# Nanobody substitutions against acyl carrier protein

Target, acyl carrier protein: MNKEEIITKINGFLVDEFEVEEELIEPQADLKETLDLDSLDYVDLVVEIESNFGFKVSPEDFTEIKTFQDFYDYVIQKVEAQ

Starting nanobody (both chains are numbered sequentially): QVQLQESGGGLVQAGGSLRLSCATSTHLDQIRIVAWFRQAPGKEREFVAVLRLGKKTEIYANSVKNRFTISRDNAKNTVYLQMNSLKPEDTAVYYCAGRNAYSRRNGKYGSSNWGQGTQVTVSS

Backbone model:
Amino acid sequence: MNKEEIITKINGFLVDEFEVEEELIEPQADLKETLDLDSLDYVDLVVEIESNFGFKVSPEDFTEIKTFQDFYDYVIQKVEAQ
Amino acid sequence: QVQLQESGGGLVQAGGSLRLSCATSTHLDQIRIVAWFRQAPGKEREFVAVLRLGKKTEIYANSVKNRFTISRDNAKNTVYLQMNSLKPEDTAVYYCAGRNAYSRRNGKYGSSNWGQGTQVTVSS
């Protein structure tokens, strides 16, 4: 799975499972502010990542992720390390 | 909207076991996710365990991995947290939180609901 496919898959489940408005997904936008997710939503997001990409994520990893680009980079790095 | 009620907390000695219950107001097939969080005095609420009810996925915080097990009983509309090898640092109020299975047709993401909490106290 290449980087473009990973990003497309992430944006796909953000729109489909979390009802994020697609036009609000911008690489430099703040992830937390754009998604407006509560504590349970972050745990649900971890579940979606593991389901779609097959690597283990801890919810604590999200404390360092600020923008959508940070999120993509995190997932890309984990997928490439598999 | 799903309503959640925790029970099963109490006082237990270190090394002991306790099972928490999270009773849900709807059938578990209508629930997307149930998670356990805990809050010790003077600390922020922290993640403990999660069960994604439509997927075969269970995730645990590192501090409880291999000691705690999340499970379900569909007949009783209940999610359990089995806590083994308890330590004084596990002392906290434990909350279950959940969200209904979402319907995209309505354009709304289901809101998270939280129980009122159950106290777990682990004595040394």
């Amino acid at each position: 799975m290449n980087k473009e496919e990973i990003i497309t898959k992430i944006n796909g489940f953000l729109v489909d499972e979390f009802e994020v408005e697609e036009e609000l997904i911008e690489p430099q936008a703040d992830l937390k502010e754009t998604l407006d997710l509560d504590s349970l939503d972050y745990v649900d997001l971890v579940v979606e990542i593991e389901s779609n990409f097959g690597f283990k994520v801890s919810p604590e990893d999200f404390t360092e992720i600020k923008t959508f680009q940070d999120f993509y980079d995190y997932v890309i790095q984990k997928v490439e390390a598999q | 909207q799903v309503q959640l009620q925790e029970s099963g907390g109490g006082l237990v000695q270190a090394g002991g076991s306790l099972r928490l219950s999270c009773a849900t107001s709807t059938h578990l097939d209508q629930i997307r996710i149930v998670a356990w969080f805990r809050q010790a005095p003077g600390k922020e609420r922290e993640f403990v365990a999660v069960l994604r009810l439509g997927k075969k996925t269970e995730i645990y915080a590192n501090s409880v991995k291999n000691r705690f097990t999340i499970s379900r009983d569909n007949a009783k509309n209940t999610v359990y947290l089995q806590m083994n090898s308890l330590k004084p640092e596990d002392t906290a109020v434990y909350y279950c939180a959940g969200r209904n299975a979402y319907s995209r047709r309505n354009g709304k993401y289901g809101s998270s609901n939280w129980g009122q909490g159950t106290q777990v106290t682990v004595s040394s």

All structures and binding effects here are computed, not measured.

## 1. Positions 57, 103 and 109

This candidate changes the nanobody's threonine 57 to serine, serine 103 to asparagine and tyrosine 109 to lysine. On the target, Thr57 rests against Val47, Ser103 grazes Glu19, and Tyr109 contacts Phe18 and hydrogen-bonds to Asp44.

It is a better predicted binder and becomes the running best. Lys109 forms a salt bridge with target Asp41 and a hydrogen bond to the Asp36 backbone, while Ser57 and Asn103 make only faint contact. A positive charge plausibly suits this acidic patch, though no substitution can be credited alone.

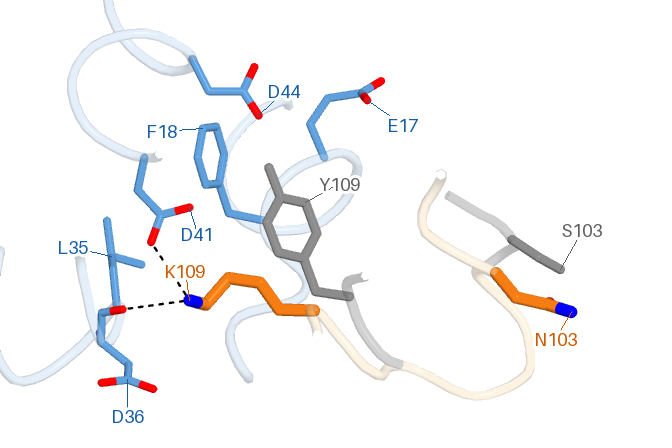
Tyrosine 109 to lysine and serine 103 to asparagine near target Asp36, Asp41 and Asp44, with old side chains gray, new ones orange and target residues blue. Throughout, dashed lines are the polar contacts of just the one model drawn; some don't hold up in repeat predictions, and the text doesn't count them.

## 2. Positions 32 and 52

Arginine 32 goes to phenylalanine and arginine 52 to histidine. Both arginines form salt bridges with target Glu17, Asp44 and Glu48, and Arg52 also touches Val47.

Computed binding goes down sharply. The pose shifts, Phe32 hardly reaches Asp44, and His52 hydrogen-bonds to it while staying against Val47. Removing both charges probably leaves the acidic cluster poorly matched.

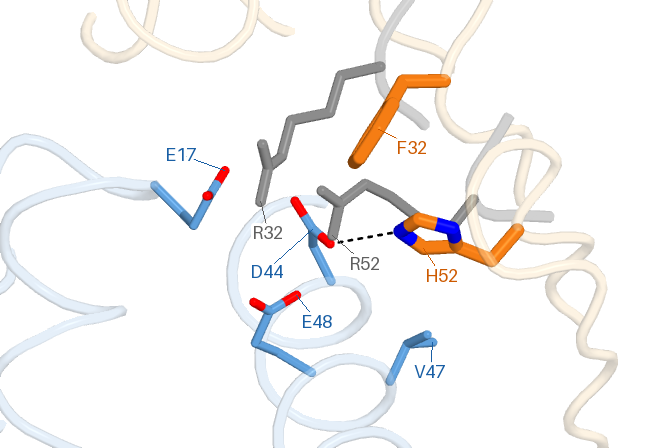
Arginine 52 to histidine and arginine 32 to phenylalanine, with target Glu17, Asp44, Val47 and Glu48.

## 3. Positions 59 and 99

The substitutions are isoleucine 59 to valine and arginine 99 to valine. Ile59 lies against target Val46, Val47 and Glu50; Arg99 covers Leu40 and pairs with Asp38 and Asp41.

The pair is predicted to be highly deleterious. No reliable binding arrangement emerges, so new contacts cannot be read. Lost charge and reduced nonpolar surface could both contribute.

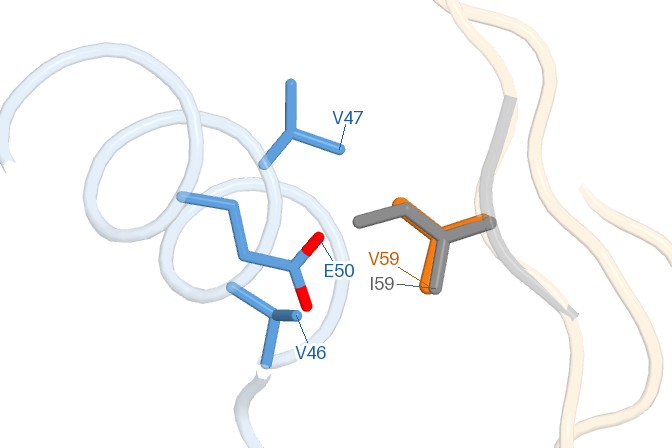
Isoleucine 59 to valine, overlaid on the earlier design's pose, beside target Val46, Val47 and Glu50.

## 4. Positions 52 and 111

Here arginine 52 changes to glycine and serine 111 to lysine. Arg52 touches target Val47 and pairs with Glu17, Asp44 and Glu48, whereas Ser111 has no stable contact.

Computed binding goes up, making this the running best. Gly52 only brushes Val47 and Lys111 stays unengaged, but the nanobody's Ile33 now reaches target Val43 and Val47, and its Val50 reaches Val47. Removing a bulky side chain may let these nonpolar surfaces meet while Arg32 still serves the acids. Lys111 could also help through long-range attraction.

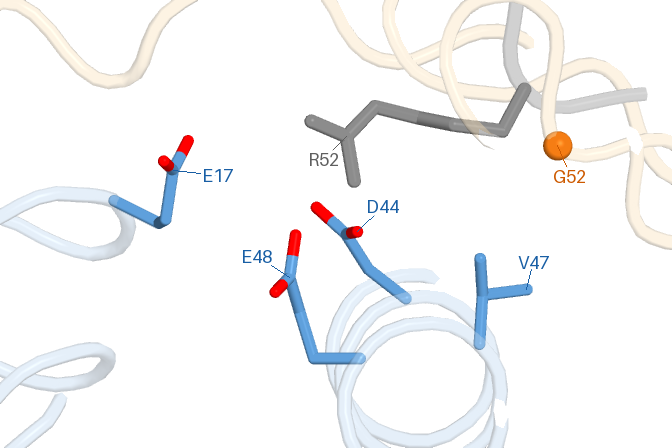
Arginine 52 to glycine, with target Glu17, Asp44, Val47 and Glu48.

## 5. Positions 55, 103 and 104

This candidate takes lysine 55 to arginine, asparagine 103 to serine and arginine 104 to glycine. Lys55 contacts target Val47 and Ser51 and pairs with Glu48. Asn103 and Arg104 hydrogen-bond through their backbones to Glu19, and Arg104 also bonds to the backbones of Phe18 and Leu35.

The result is a much poorer predicted binder. Arg55 keeps the lysine's partners and adds target Glu17, but Ser103 and Gly104 have no lasting contact. The loosened CDR3, the nanobody's third binding loop, is the likelier cause.

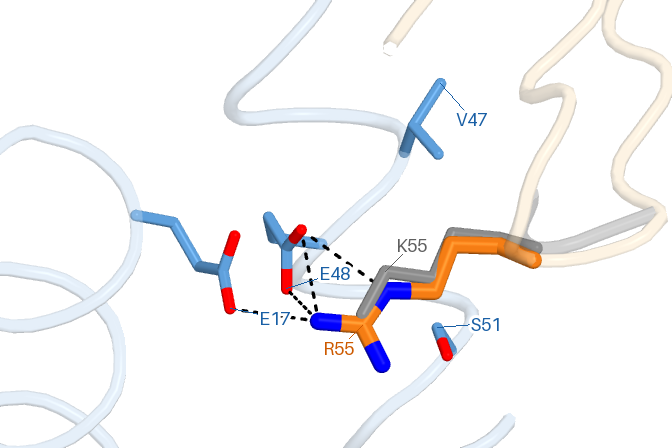
Lysine 55 to arginine, with target Glu17, Val47, Glu48 and Ser51.

## 6. Position 104

The single substitution is arginine 104 to leucine. Besides its hydrogen bonds to target Phe18, Glu19 and Leu35, the arginine leans on Glu19 and Leu35.

It is predicted to be harmful. Leu104 finds no stable partner, and the nanobody's Tyr102 leaves target Phe18. Leucine's side chain cannot donate hydrogen bonds to backbone carbonyls, which probably explains the loss.

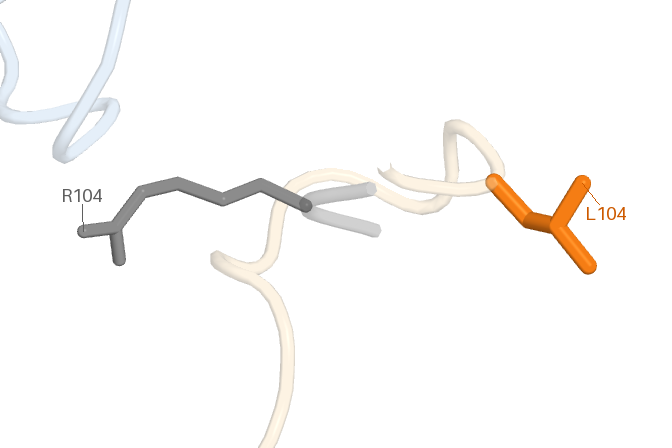
Arginine 104 to leucine, with the old binder overlaid on the new pose and no target residue near enough to draw.

## 7. Position 32

Arginine 32 changes to phenylalanine, this time alone. The arginine pairs with target Glu17, Asp44 and Glu48.

This is computed to be strongly unfavorable. Phe32 sits against Asp44, but a neutral ring cannot replace the salt bridges. The cluster appears to need a positive partner here, perhaps especially with Arg52 gone.

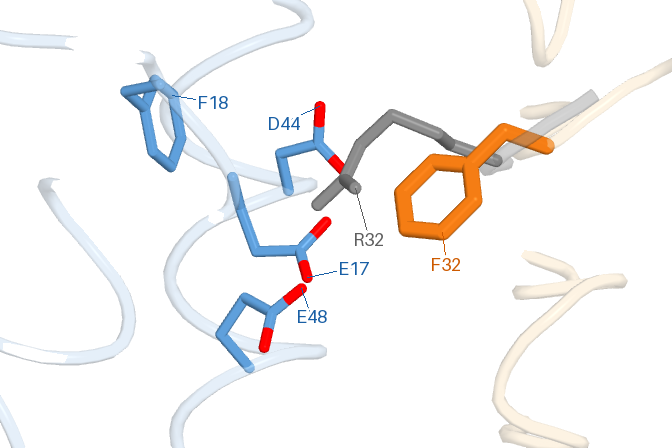
Arginine 32 to phenylalanine, with target Glu17, Phe18, Asp44 and Glu48.

## 8. Positions 57 and 104

Serine 57 goes to arginine and arginine 104 to glycine. Ser57 hydrogen-bonds to target Glu50, and Arg104 holds Phe18, Glu19 and Leu35.

Computed binding drops steeply. Arg57 rests on Glu50 without forming a salt bridge, and Gly104 merely grazes Glu19. The missing Arg104 bonds are a likely cause, leaving the effect of Arg57 uncertain.

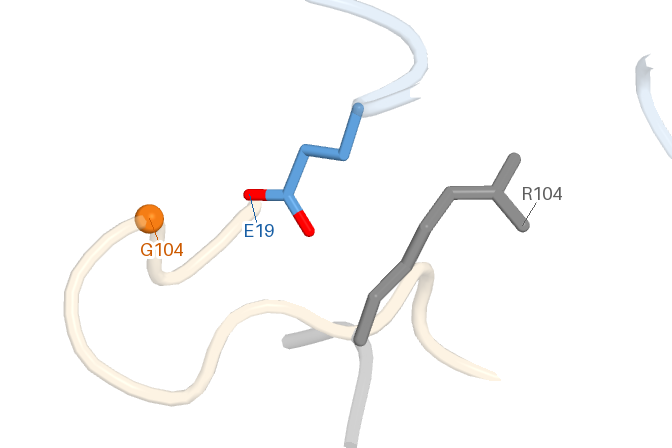
Arginine 104 to glycine near target Glu19, with the old binder overlaid on the new pose.

## 9. Position 33

This candidate changes isoleucine 33 to valine. Ile33 sits against target Leu40, Val43, Asp44 and Val47, along one face of a helix.

The substitution is predicted to be neutral, and the running best keeps isoleucine. Val33 retains all of these partners except Val43. A slightly smaller branched side chain seems to cover the patch adequately.

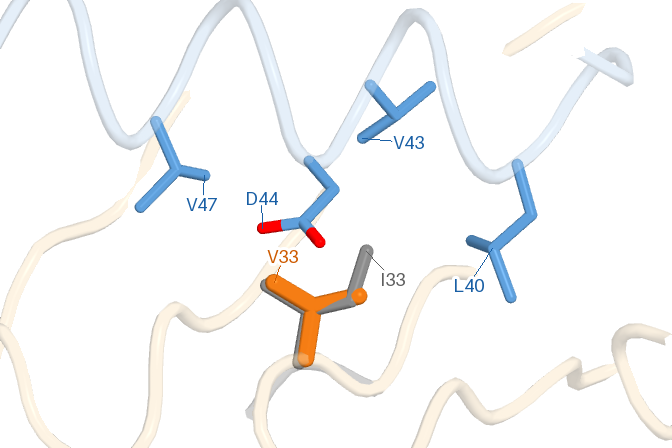
Isoleucine 33 to valine, with target Leu40, Val43, Asp44 and Val47.

## 10. Positions 99, 102 and 104

The substitutions are arginine 99 to asparagine, tyrosine 102 to histidine and arginine 104 to asparagine. Arg99 contacts target Leu40 and pairs with Asp41. Tyr102 lies against Phe18 and Glu19 and hydrogen-bonds to Asp41 and Asp44, while Arg104 bonds to Phe18, Glu19 and Leu35.

Together they give a poorer predicted binder. Asn99 stays on Leu40 and hydrogen-bonds to Asp44, but His102 and Asn104 disengage. These shorter side chains may lack the necessary reach and charge, although their effects cannot be separated.

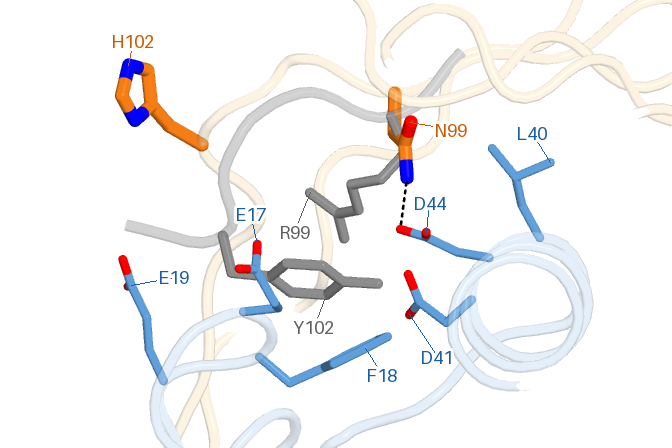
Tyrosine 102 to histidine and arginine 99 to asparagine, with target Phe18, Glu19, Leu40, Asp41 and Asp44.

## 11. Position 33

Isoleucine 33, which contacts target Leu40, Val43, Asp44 and Val47, changes to tryptophan.

Computed binding goes down. Trp33 keeps those partners and adds a hydrogen bond to Asp44, but the pose shifts: the nanobody's Val50 and Lys55 leave target Val47, and Lys55 loses Glu48. Since valine is tolerated, the ring is probably too bulky to let its neighbors settle.

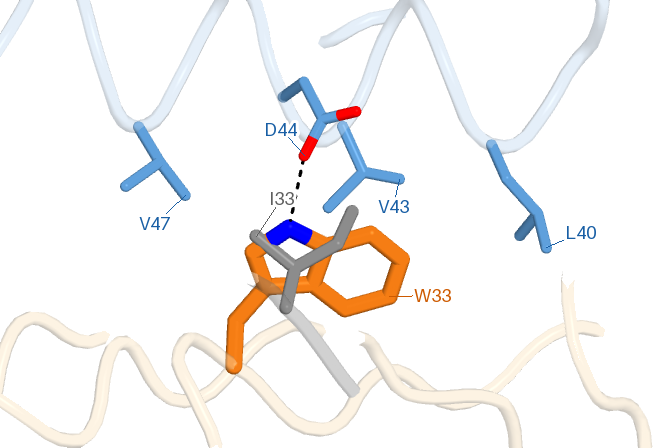
Isoleucine 33 to tryptophan, with target Leu40, Val43, Asp44 and Val47.

## 12. Positions 59 and 102

Isoleucine 59 goes to glutamate and tyrosine 102 to leucine. Ile59 touches target Val46, Val47 and Glu50, and Tyr102 engages Phe18, Glu19, Asp41 and Asp44.

The combination is predicted to be very harmful. Glu59 gains a salt bridge with target Lys56, but leaves the valines and sits close to the like-charged Glu50. Leu102 has no steady partner. Charge repulsion and the loss of tyrosine's ring and hydroxyl are both plausible causes.

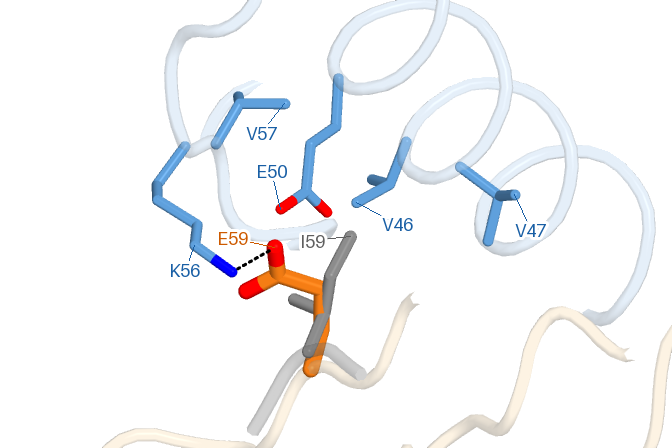
Isoleucine 59 to glutamate, with target Val46, Val47, Glu50 and Lys56.

## 13. Position 98

This candidate changes glycine 98 to asparagine. The glycine makes only glancing contact with target Leu40.

The substitution is predicted to be beneficial and joins the running best. Asn98 is just as marginal a contact, and the nanobody's Ile59 loses touch with target Glu50. The contacts do not explain the gain.

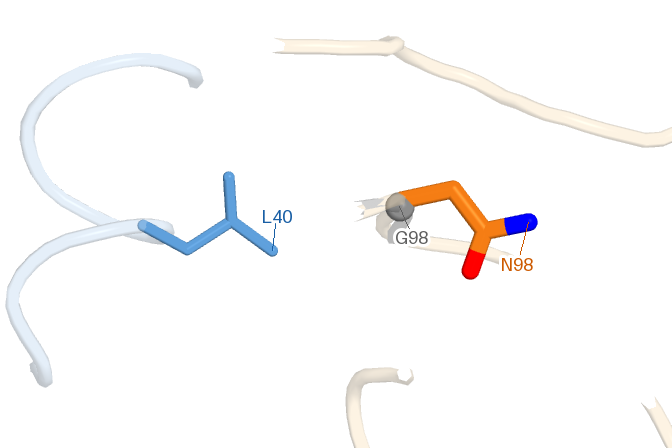
Glycine 98 to asparagine, beside target Leu40.

## 14. Positions 55, 103 and 109

Lysine 55 changes to asparagine, asparagine 103 to glutamine and lysine 109 to arginine. Lys55 touches target Val47 and Ser51 and pairs with Glu48, and Asn103's backbone bonds to Glu19. Lys109 pairs with Asp38 and Asp41 and bonds to the Asp36 backbone.

This is a far poorer predicted binder. Asn55 only hydrogen-bonds to the Val47 backbone, and Gln103 disengages. Arg109 keeps Asp41 but turns toward Glu17, Phe18, Glu19 and Asp44, while the nanobody's Tyr102 loses Phe18. Competition for the tyrosine's site may compound the lost charge at 55.

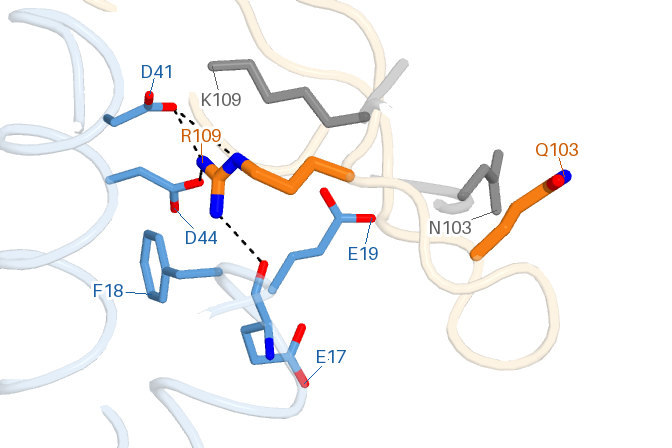
Lysine 109 to arginine and asparagine 103 to glutamine near target Phe18, Glu19, Asp41 and Asp44, with the old binder overlaid on the new pose.

## 15. Position 99

Arginine 99 goes to tyrosine. The arginine lies on target Leu40 and forms a salt bridge with Asp41.

The change is computed to be highly unfavorable. Tyr99 keeps both partners, now with a hydrogen bond to Asp41, but the nanobody's Tyr102 and Arg104 lose bonds to target Asp44 and Glu19, respectively. A neutral ring seems a poor replacement for a flexible, charged side chain.

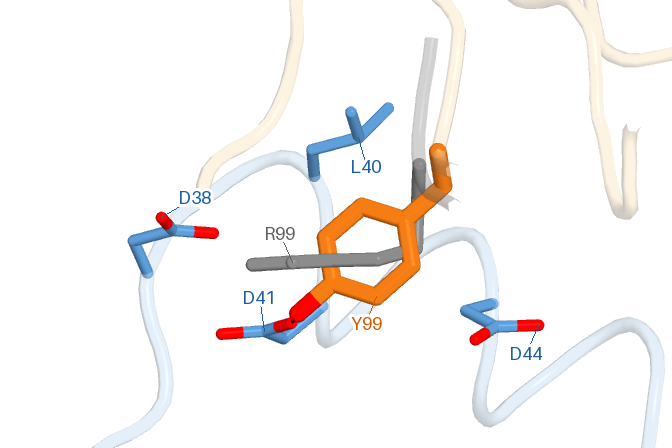
Arginine 99 to tyrosine, with target Asp38, Leu40, Asp41 and Asp44.

## 16. Position 104

The sole substitution is arginine 104 to glycine. Arg104 bonds to the backbones of target Phe18 and Leu35, and both rests on and bonds to Glu19.

Computed binding falls sharply. Gly104 scarcely meets Glu19, and the neighboring Asn103 loses its own bond there. Arg104 appears to anchor this stretch of CDR3, and its removal could account for much of the loss in candidates 5 and 8.

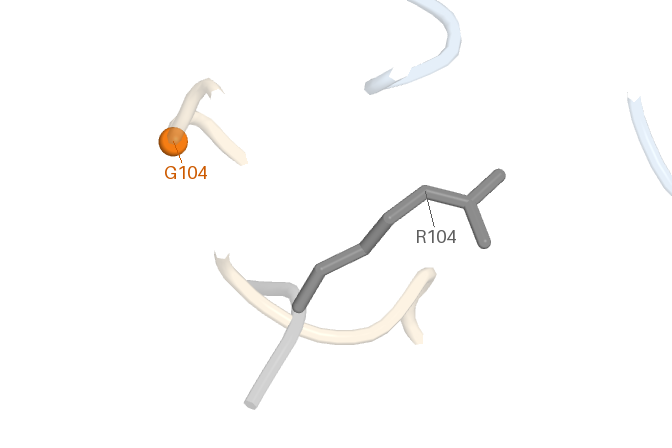
Arginine 104 to glycine, with the old binder overlaid on the new pose and no target residue within drawing range.

## 17. Positions 33 and 109

This candidate changes isoleucine 33 to proline and lysine 109 to arginine. Ile33 covers target Leu40, Val43, Asp44 and Val47; Lys109 engages Asp36, Asp38 and Asp41.

The pair is predicted to be deleterious. Pro33 keeps only Val47 and Arg109 only Asp41, and the nanobody's Arg32 and Lys55 both lose target Glu48. Proline may distort its loop, but arginine's poorer fit could matter too.

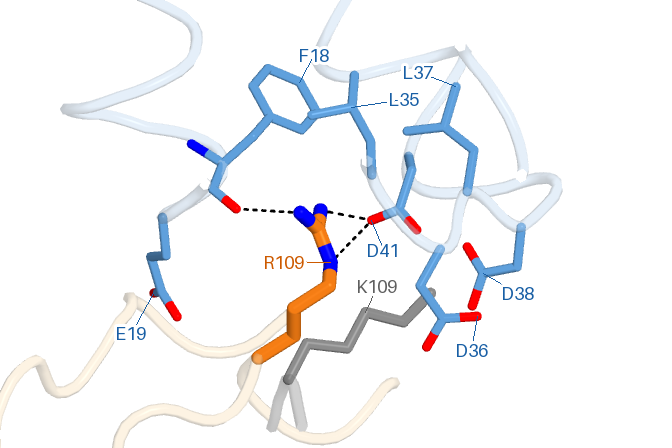
Lysine 109 to arginine, with target Asp36, Asp38 and Asp41.

## What this target favors

The best design overall is candidate 13, a far better predicted binder than the start, with a confidently modelled interface. It carries Gly52, Ser57, Asn98, Asn103, Lys109 and Lys111.

Final sequence: QVQLQESGGGLVQAGGSLRLSCATSTHLDQIRIVAWFRQAPGKEREFVAVLGLGKKSEIYANSVKNRFTISRDNAKNTVYLQMNSLKPEDTAVYYCANRNAYNRRNGKKGKSNWGQGTQVTVSS

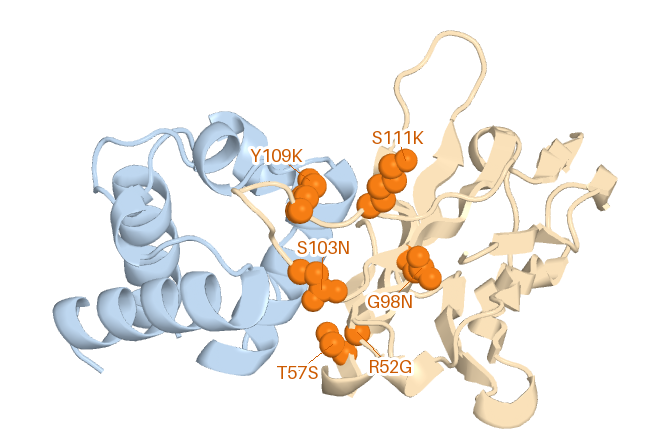
The final complex, with the target pale blue, the binder pale orange and side chains that differ from the start as orange spheres.

The predictions favor nonpolar cover for the target's Leu40, Val43, Val46 and Val47, supplied by the nanobody's Ile33, Val50 and Ile59 and by the untested framework residues Phe37 and Phe47. Position 33 suits a compact branched side chain, either isoleucine or valine.

Around that core, they favor long, positively charged side chains. The clearest cases are Arg32 against target Glu17, Asp44 and Glu48, Arg99 against Asp41, and Arg104 against the Phe18 and Leu35 backbones. Lys55 at target Glu48, Lys109 at Asp38 and Asp41, and Tyr102 between Phe18 and Asp44 also look useful, though they change only in combinations. Asn98 is favored for reasons that remain unclear.

The predictions argue against neutral replacements at 32, 99 and 104, against tryptophan at 33 and, less certainly, against an acid at 59 beside target Glu50. Not every salt bridge needs keeping: computed binding goes up with Gly52 and Lys111 together, as the nonpolar surfaces meet more fully.